The target is a DUF4054 domain-containing protein from Carnobacteriaceae, and the sequence used here may be just one domain of it.

Target sequence: MKTTVEKMKAFTELSSLPDASIEVFIDDAFLVVKKKKFPEDVEEMANRYLAAHLATMTNKNVVMEAVGTLKRQYSDKNPLAEGLSTTPYGQKYLELERDYVKKRKGINLVVI

The binder was a 112-residue nanobody (VHH), numbered sequentially along its chain rather than by an antibody scheme.

Starting design: EVQLVESGGGLVQAGGSLRLSCVASGITIDHYSMAWYRQPPGNERDWVATIIGGNTFYADSVKGRFTVSRDNAKNTLYLQMNSLEPEDTATYYCWDYANDIWGQGTLVTVSS

In silico complex, binder last:
Amino acid sequence: MKTTVEKMKAFTELSSLPDASIEVFIDDAFLVVKKKKFPEDVEEMANRYLAAHLATMTNKNVVMEAVGTLKRQYSDKNPLAEGLSTTPYGQKYLELERDYVKKRKGINLVVI
Amino acid sequence: EVQLVESGGGLVQAGGSLRLSCVASGITIDHYSMAWYRQPPGNERDWVATIIGGNTFYADSVKGRFTVSRDNAKNTLYLQMNSLEPEDTATYYCWDYANDIWGQGTLVTVSS
Repeated sequence: MKTTVEKMKAFTELSSLPDASIEVFIDDAFLVVKKKKFPEDVEEMANRYLAAHLATMTNKNVVMEAVGTLKRQYSDKNPLAEGLSTTPYGQKYLELERDYVKKRKGINLVVI
Repeated sequence: EVQLVESGGGLVQAGGSLRLSCVASGITIDHYSMAWYRQPPGNERDWVATIIGGNTFYADSVKGRFTVSRDNAKNTLYLQMNSLEPEDTATYYCWDYANDIWGQGTLVTVSS
């Protein structure tokens, strides 16, 4: 199930954002969470942390998406990849994905 | 079989424009969680832009010049590239994050 604006605003850094903006982040993150097929009992938590990550990345202070390193298997250079490791919310989302989502076939080569 | 097929690449003069397309075949893809990457000759694959629902994110190197858009009815992701520079020369790939599927790439060559 989706998280809520109330739960999102429990994150102090997000509490001043307009409700409508938070709803968009929830909805956008939920599309990803559904596609990843998280188990039902962690779906809300995955939605909440990914949405909080996206909200953080959309603020001007989130230009942390730099050209990544050649050696990172778990990292990509966009907000849905290497960018996830740059916020505490994205780090928690990565833990949930690793622990609860079946690994997909295919491994990116080091050179990407 | 599921495929992403990029098109629209070619040779263009510096200062020119191109629009790349990425069409899914085999299934409907979630273009809300997709990205463009590029690989310059002899270099690693670099992140260019990401679209997540209603949010778009861009690498600093393409800020203000490139625009991601989508056409849900055509199951197609676009990359509009303006004010092209020789440094934009690369093979451009689209990537579906949720399914971890890459296209075959389309070559863009920008001549001075």

The site on the target included a helical face bearing Asp28, Leu31, Val32, Lys35 and Lys36, a strand from Leu70 to Ser75, and the following loop through Asn78, Pro79 and Leu80. At the start, the nanobody's CDR2 and CDR3 reached the helical face, and both, along with framework residues, lay against the loop. All structures and effects described here are a model's predictions, plausible but untested by experiment.

## Step 1: A35D

The CDR1 mutation A35D left computed binding about the same. The binder's Ala35 had only grazed the target's Asn78, whereas aspartate hydrogen-bonded to it. The binder's Asp96 also gained a salt bridge to the target's Lys35, and its Tyr97 a hydrogen bond to the target's Leu80 backbone. The cost of shielding a charge from water may have offset these gains. The mutation was not kept.

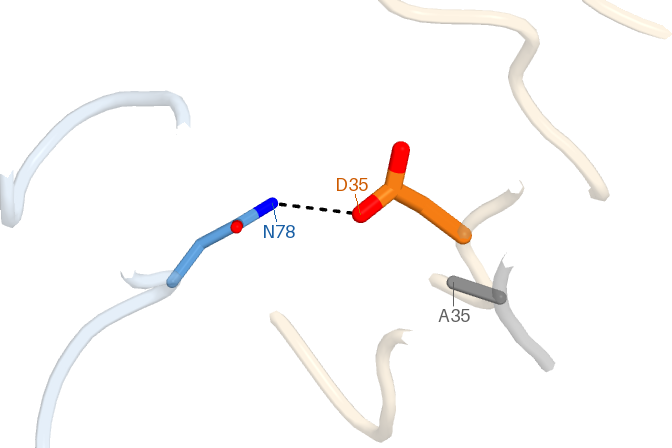
A35D beside the target's Asn78, with the old side chain in gray, the new one in orange and target residues in blue. These views use one predicted model apiece and draw its polar contacts as dashes; the text follows the consensus of the predictions, so the two can differ.

## Step 2: Y32Q

With Y32Q, also in CDR1, the design ranked level with the starting one. The binder's Tyr32 had made no lasting contact, while glutamine packed against the target's Lys35 and hydrogen-bonded to it. An exposed hydrogen bond often gains little over bonding to water, which may explain the tie. The starting design was retained.

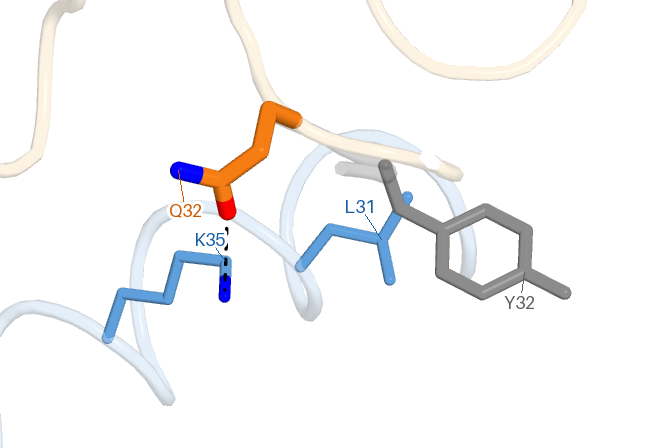
Y32Q with the target's Leu31 and Lys35.

## Step 3: Y32H and G54S

Combining Y32H in CDR1 with G54S in CDR2 was expected to enhance affinity. Unlike the tyrosine, histidine packed against the target's Lys35. Glycine had brushed the target's Asp28, and serine also brushed Thr69 and Lys71. Neither mutation was tried alone, so the credit could not be divided. Both were carried forward in the best design so far.

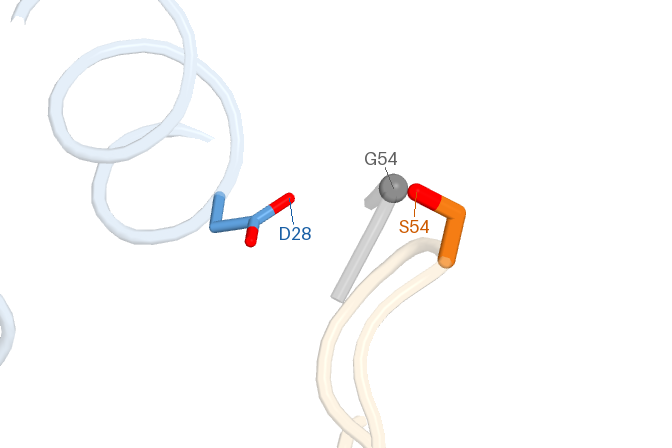
G54S near the target's Asp28.

## Step 4: Y97L

Y97L in CDR3 sent computed binding sharply down. The binder's Tyr97 had packed against the target's Val32, Lys36 and Leu80 and hydrogen-bonded to Tyr93 and Glu97, while its backbone bonded to Lys36. With leucine, no reliable binding arrangement emerged. The position probably needed both a broad ring for the nonpolar surface and a hydroxyl for the polar groups beyond it.

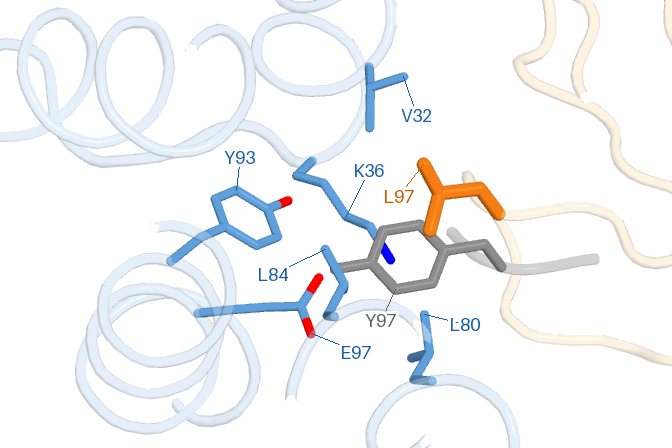
Y97L among the target's Val32, Lys36, Leu80, Leu84, Tyr93 and Glu97.

## Step 5: H32I

The CDR1 mutation H32I ranked far below the best design so far. Histidine had rested against the target's Lys35, but isoleucine found no stable partner. The binder's His31 lost the target's Leu31, and its Tyr97 lost hydrogen bonds to the target's Lys36 and Tyr93. New packing by the binder's Ile52 and Trp95 did not compensate. Isoleucine's branching close to the backbone may have unsettled the loop.

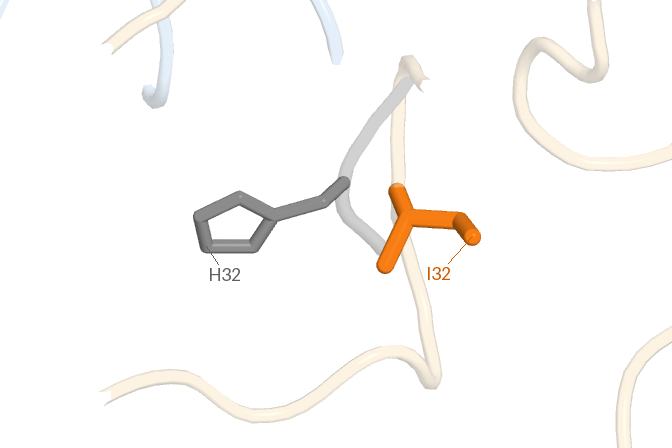
H32I, with the old binder laid onto the new pose and no target residue near enough to draw.

## Step 6: T50N and S54D

Together, the CDR2 mutations T50N and S54D were expected to reduce affinity greatly. Asparagine kept threonine's hydrogen bond to the target's Asn78, while aspartate retained only the light contact with the target's Lys71. The nanobody shifted, its His31 and His32 lost their packing, and its Tyr37 lost a hydrogen bond to the target's Glu82. Repulsion from the target's Asp28 was one possible cause, but neither mutation was isolated.

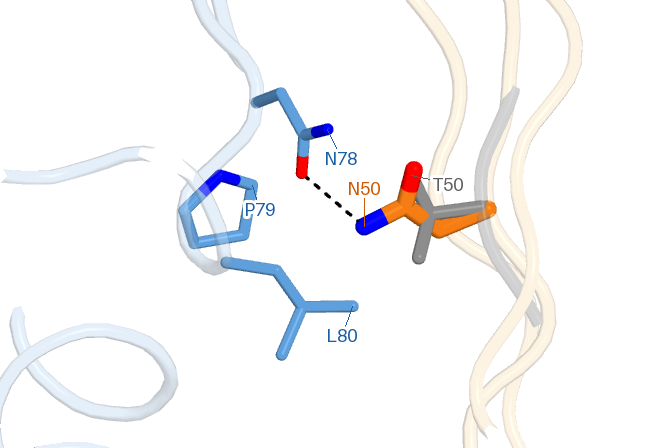
T50N with the target's Asn78, Pro79 and Leu80, the old binder laid onto the new pose.

## Step 7: S33K and G53A

Computed binding fell steeply with S33K in CDR1 and G53A in CDR2. The binder's Ser33 had sat lightly against the target's Val32 and Leu80, and its Gly53 against the target's Asp28 and Leu31. The variant could not be placed with confidence. Both side chains grew, so crowding at either position could have been responsible.

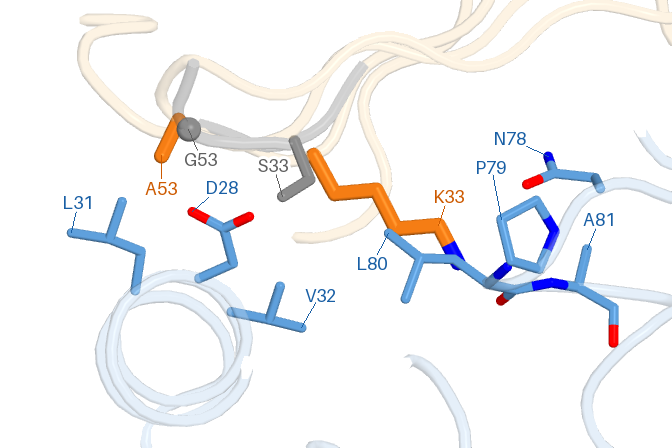
S33K and G53A laid onto the earlier pose, near the target's Asp28, Leu31, Val32 and Asn78 to Ala81.

## Step 8: S33D

On its own, S33D also ranked much lower. Aspartate packed against the target's Val32 and Leu80, which serine had only skimmed, but these nonpolar side chains offered nothing to balance a charge. The binder's His31 lost the target's Leu31, and its Tyr97 backbone lost the bond to the target's Lys36. The larger, charged group probably fitted poorly despite its closer contact.

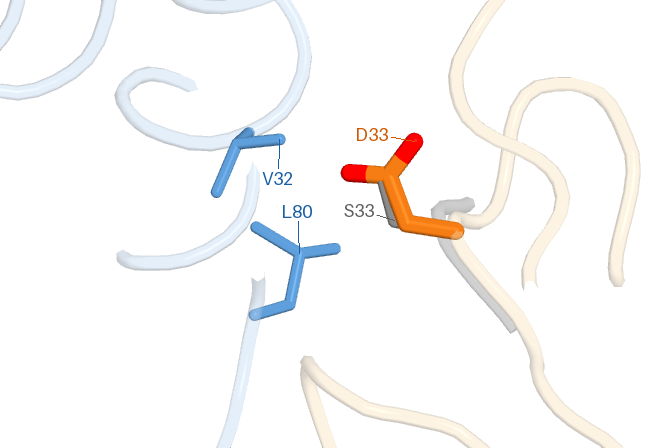
S33D against the target's Val32 and Leu80.

## Step 9: S33H

S33H was expected to reduce affinity severely. With a ring replacing the small serine beside the target's Val32 and Leu80, the model found no convincing complex. Histidine is usually uncharged, so limited room seemed the simplest explanation covering lysine, aspartate and histidine alike.

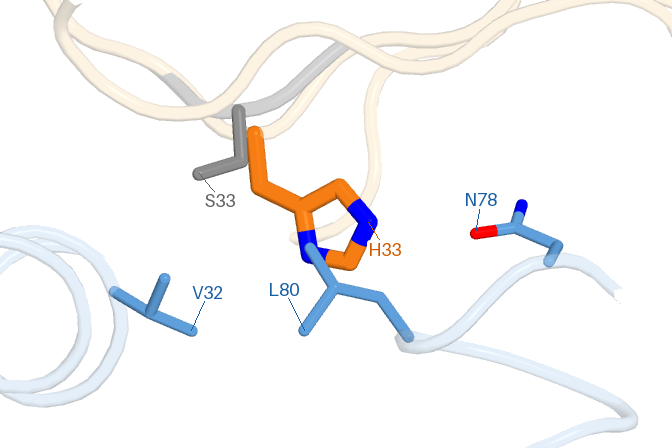
S33H laid onto the earlier pose, with the target's Val32, Asn78 and Leu80.

## Step 10: D100G

After D100G in CDR3, computed binding dropped a long way. The binder's Asp100 had no persistent contact with the target, yet the glycine variant lacked a dependable pose. The contacts did not explain this. Glycine's flexibility may have loosened the loop carrying the binder's Tyr97.

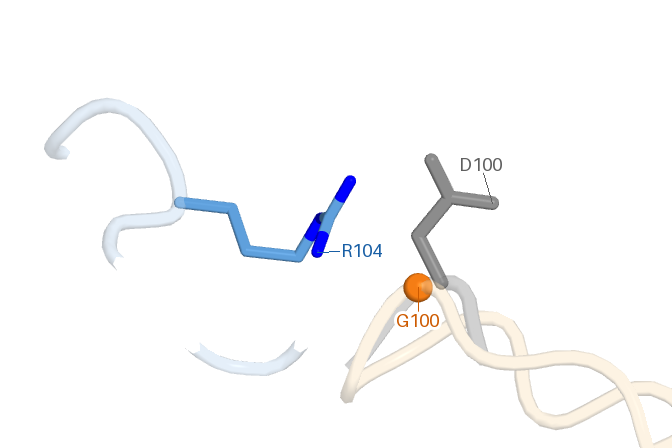
D100G laid onto the earlier pose, with the target's Arg104.

## Step 11: A98E

The CDR3 mutation A98E ranked lower than the best design so far. Glutamate packed against the target's Lys35 as alanine had, but formed no salt bridge. The nanobody moved, gaining backbone hydrogen bonds to the target's Asp28 and Asp76. However, its Trp47 lost the target's Ser75, and its Thr56 lost hydrogen bonds to the target's Lys71. Accommodating the larger acidic group may have weakened the hold on the strand.

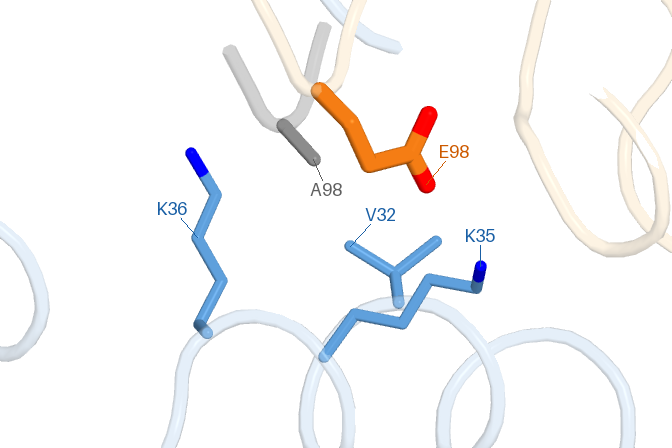
A98E beside the target's Val32, Lys35 and Lys36.

## Step 12: A98D

A98D drove computed binding far down. Alanine's packing on the target's Lys35 gave way to no trustworthy pose at all. Both acids had now fared worse despite the nearby lysines, suggesting that a small, neutral group suited this spot. The shorter aspartate may have been less able to turn its charge toward water.

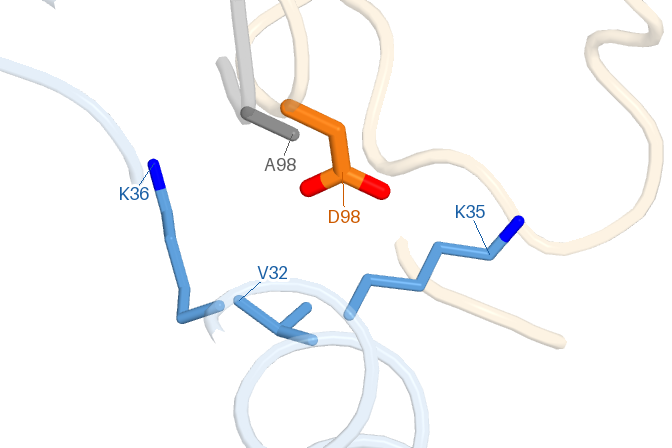
A98D beside the target's Val32, Lys35 and Lys36.

## Step 13: S33Y and Y97L

The pair S33Y and Y97L ranked far lower. It put a bulky ring where serine had skimmed the target's Val32 and Leu80, and removed the tyrosine that had packed on both. No credible complex resulted, so the new ring did not rescue the loss. Y97L alone had already been this damaging, leaving the effect of S33Y unknown.

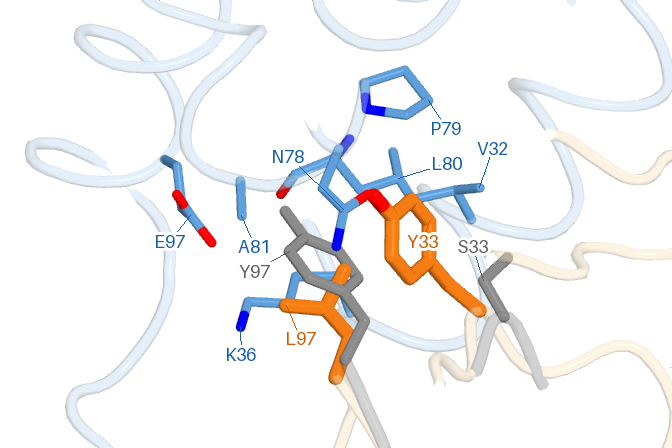
Y97L and S33Y laid onto the earlier pose, with the target's Val32, Lys36, Asn78 to Ala81 and Glu97.

## Step 14: T50R

A large loss of affinity was expected from T50R in CDR2. Threonine had hydrogen-bonded to the target's Asn78, whereas the arginine variant had no well-defined placement. A long, charged side chain probably could not fit where the target's loop lay against the nanobody.

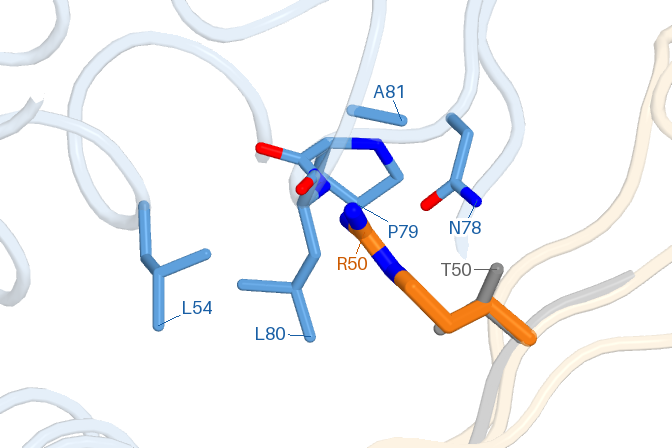
T50R laid onto the earlier pose, with the target's Leu54 and Asn78 to Ala81.

## Step 15: D30P

Computed binding went down with D30P in CDR1. The backbone of the binder's Asp30 had hydrogen-bonded to the target's Lys35, while proline made no lasting contact. The binder's His31 lost the target's Leu31, although its Ile52 gained the target's Leu54. Proline restricts backbone angles and may have reshaped the loop.

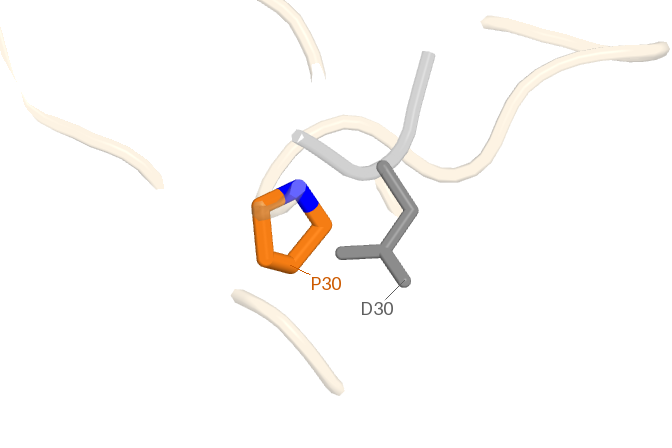
D30P, with no target residue near enough to draw.

## Step 16: N55A and Y97V

N55A in CDR2 with Y97V in CDR3 was expected to reduce affinity drastically. The binder's Asn55 had hydrogen-bonded to the target's Asp28 and packed on Lys71, while the binder's Tyr97 had anchored CDR3. Both replacements were smaller and lacked polar groups, and the pose became uncertain. Given the leucine result, losing the tyrosine may have sufficed, but the shares could not be separated.

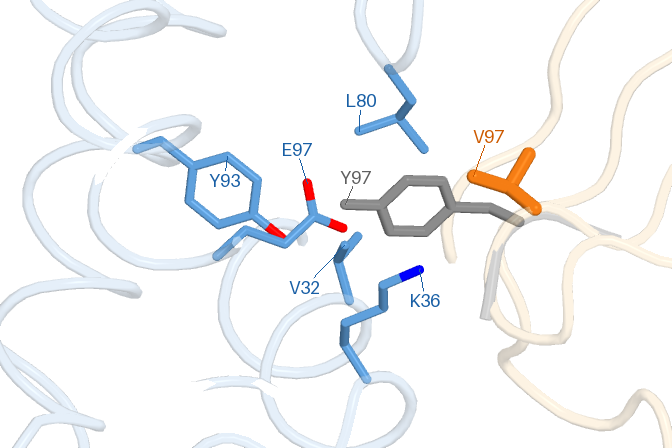
Y97V laid onto the earlier pose, with the target's Val32, Lys36, Leu80, Tyr93 and Glu97.

## Step 17: F57G

With F57G in CDR2, the design ranked much lower. Phenylalanine had packed against the target's Gln73 and Pro79, and without it the model could not settle on a complex. Aromatic rings stack well against proline, so removing this one probably left a gap as well as a floppier backbone.

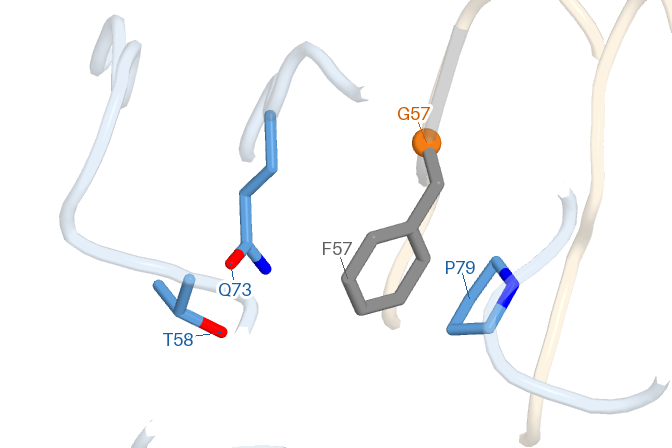
F57G laid onto the earlier pose, with the target's Thr58, Gln73 and Pro79.

## Step 18: T56S

With T56S in CDR2, computed binding went up. Threonine had packed on the target's Leu70 and hydrogen-bonded to the backbone of Lys71 and Gln73. Serine kept only the backbone pairing with Gln73, so the contacts did not account for the gain. Removing a methyl group may have eased the fit along the strand. T56S joined the best design so far.

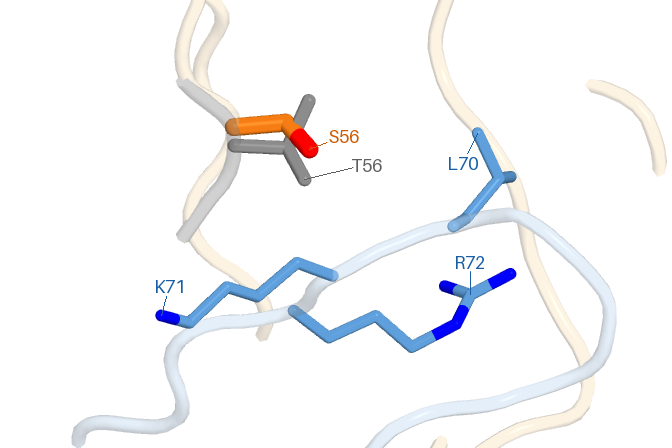
T56S alongside the target's Leu70, Lys71 and Arg72.

## Step 19: F57W

F57W in CDR2 was expected to enhance affinity. Tryptophan preserved phenylalanine's packing on the target's Gln73 and Pro79 and also reached Leu54, Met57 and Thr58. The larger ring probably filled the space between helix, strand and loop more completely, consistent with the loss seen with glycine. The mutation was kept.

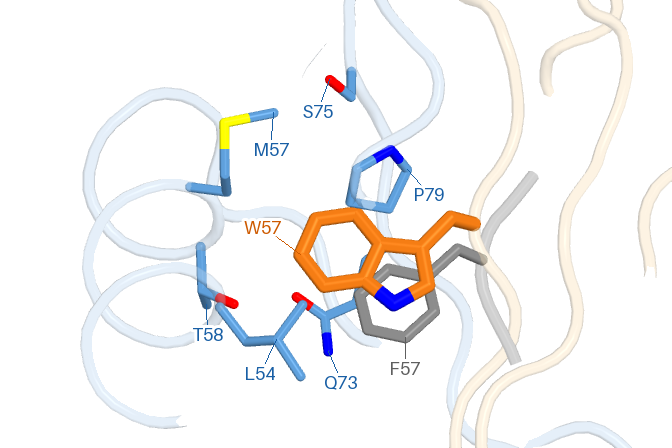
F57W among the target's Leu54, Met57, Thr58, Gln73, Ser75 and Pro79.

## What the target wants

The best design overall carried Y32H, G54S, T56S and F57W. It ranked far higher than the start, with a confidently predicted interface.

Final design: EVQLVESGGGLVQAGGSLRLSCVASGITIDHHSMAWYRQPPGNERDWVATIIGSNSWYADSVKGRFTVSRDNAKNTLYLQMNSLEPEDTATYYCWDYANDIWGQGTLVTVSS

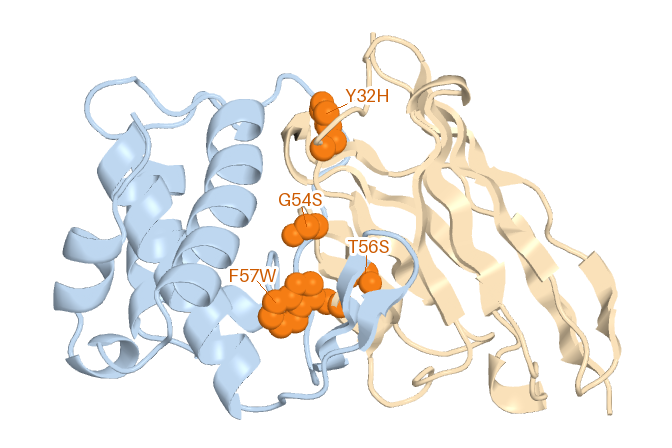
The final complex, with the target in pale blue, the binder in pale orange and side chains that differ from the start as orange spheres.

The predictions favored two aromatic anchors on the binder. Tyrosine at 97 covered the target's Val32, Lys36 and Leu80 while hydrogen-bonding to Tyr93 and Glu97. Tryptophan at 57 packed between the target's Pro79, Gln73 and the helix bearing Met57.

Around these anchors, the predictions favored compact polar residues. In the final model, the binder's Ser54 and Asn55 hydrogen-bonded to the target's Asp28, and its Thr50 to the target's Asn78. The backbones of the binder's Ser54, Ser56 and Tyr58 paired with the target's strand at Lys71, Gln73 and Ser75. The binder's His31 and His32 rested on the target's Leu31 and Lys35, while framework residues Tyr37 and Trp47 held the target's loop.

The predictions argued against shrinking either anchor, enlarging the binder's Ser33, or placing arginine at 50, acids at 98 or isoleucine at 32. Proline at 30 and glycine at 100 were also disfavored, perhaps because loop shape mattered. Extra contacts alone did not ensure better computed binding, and side chains that matched the available space and polarity appeared to do best.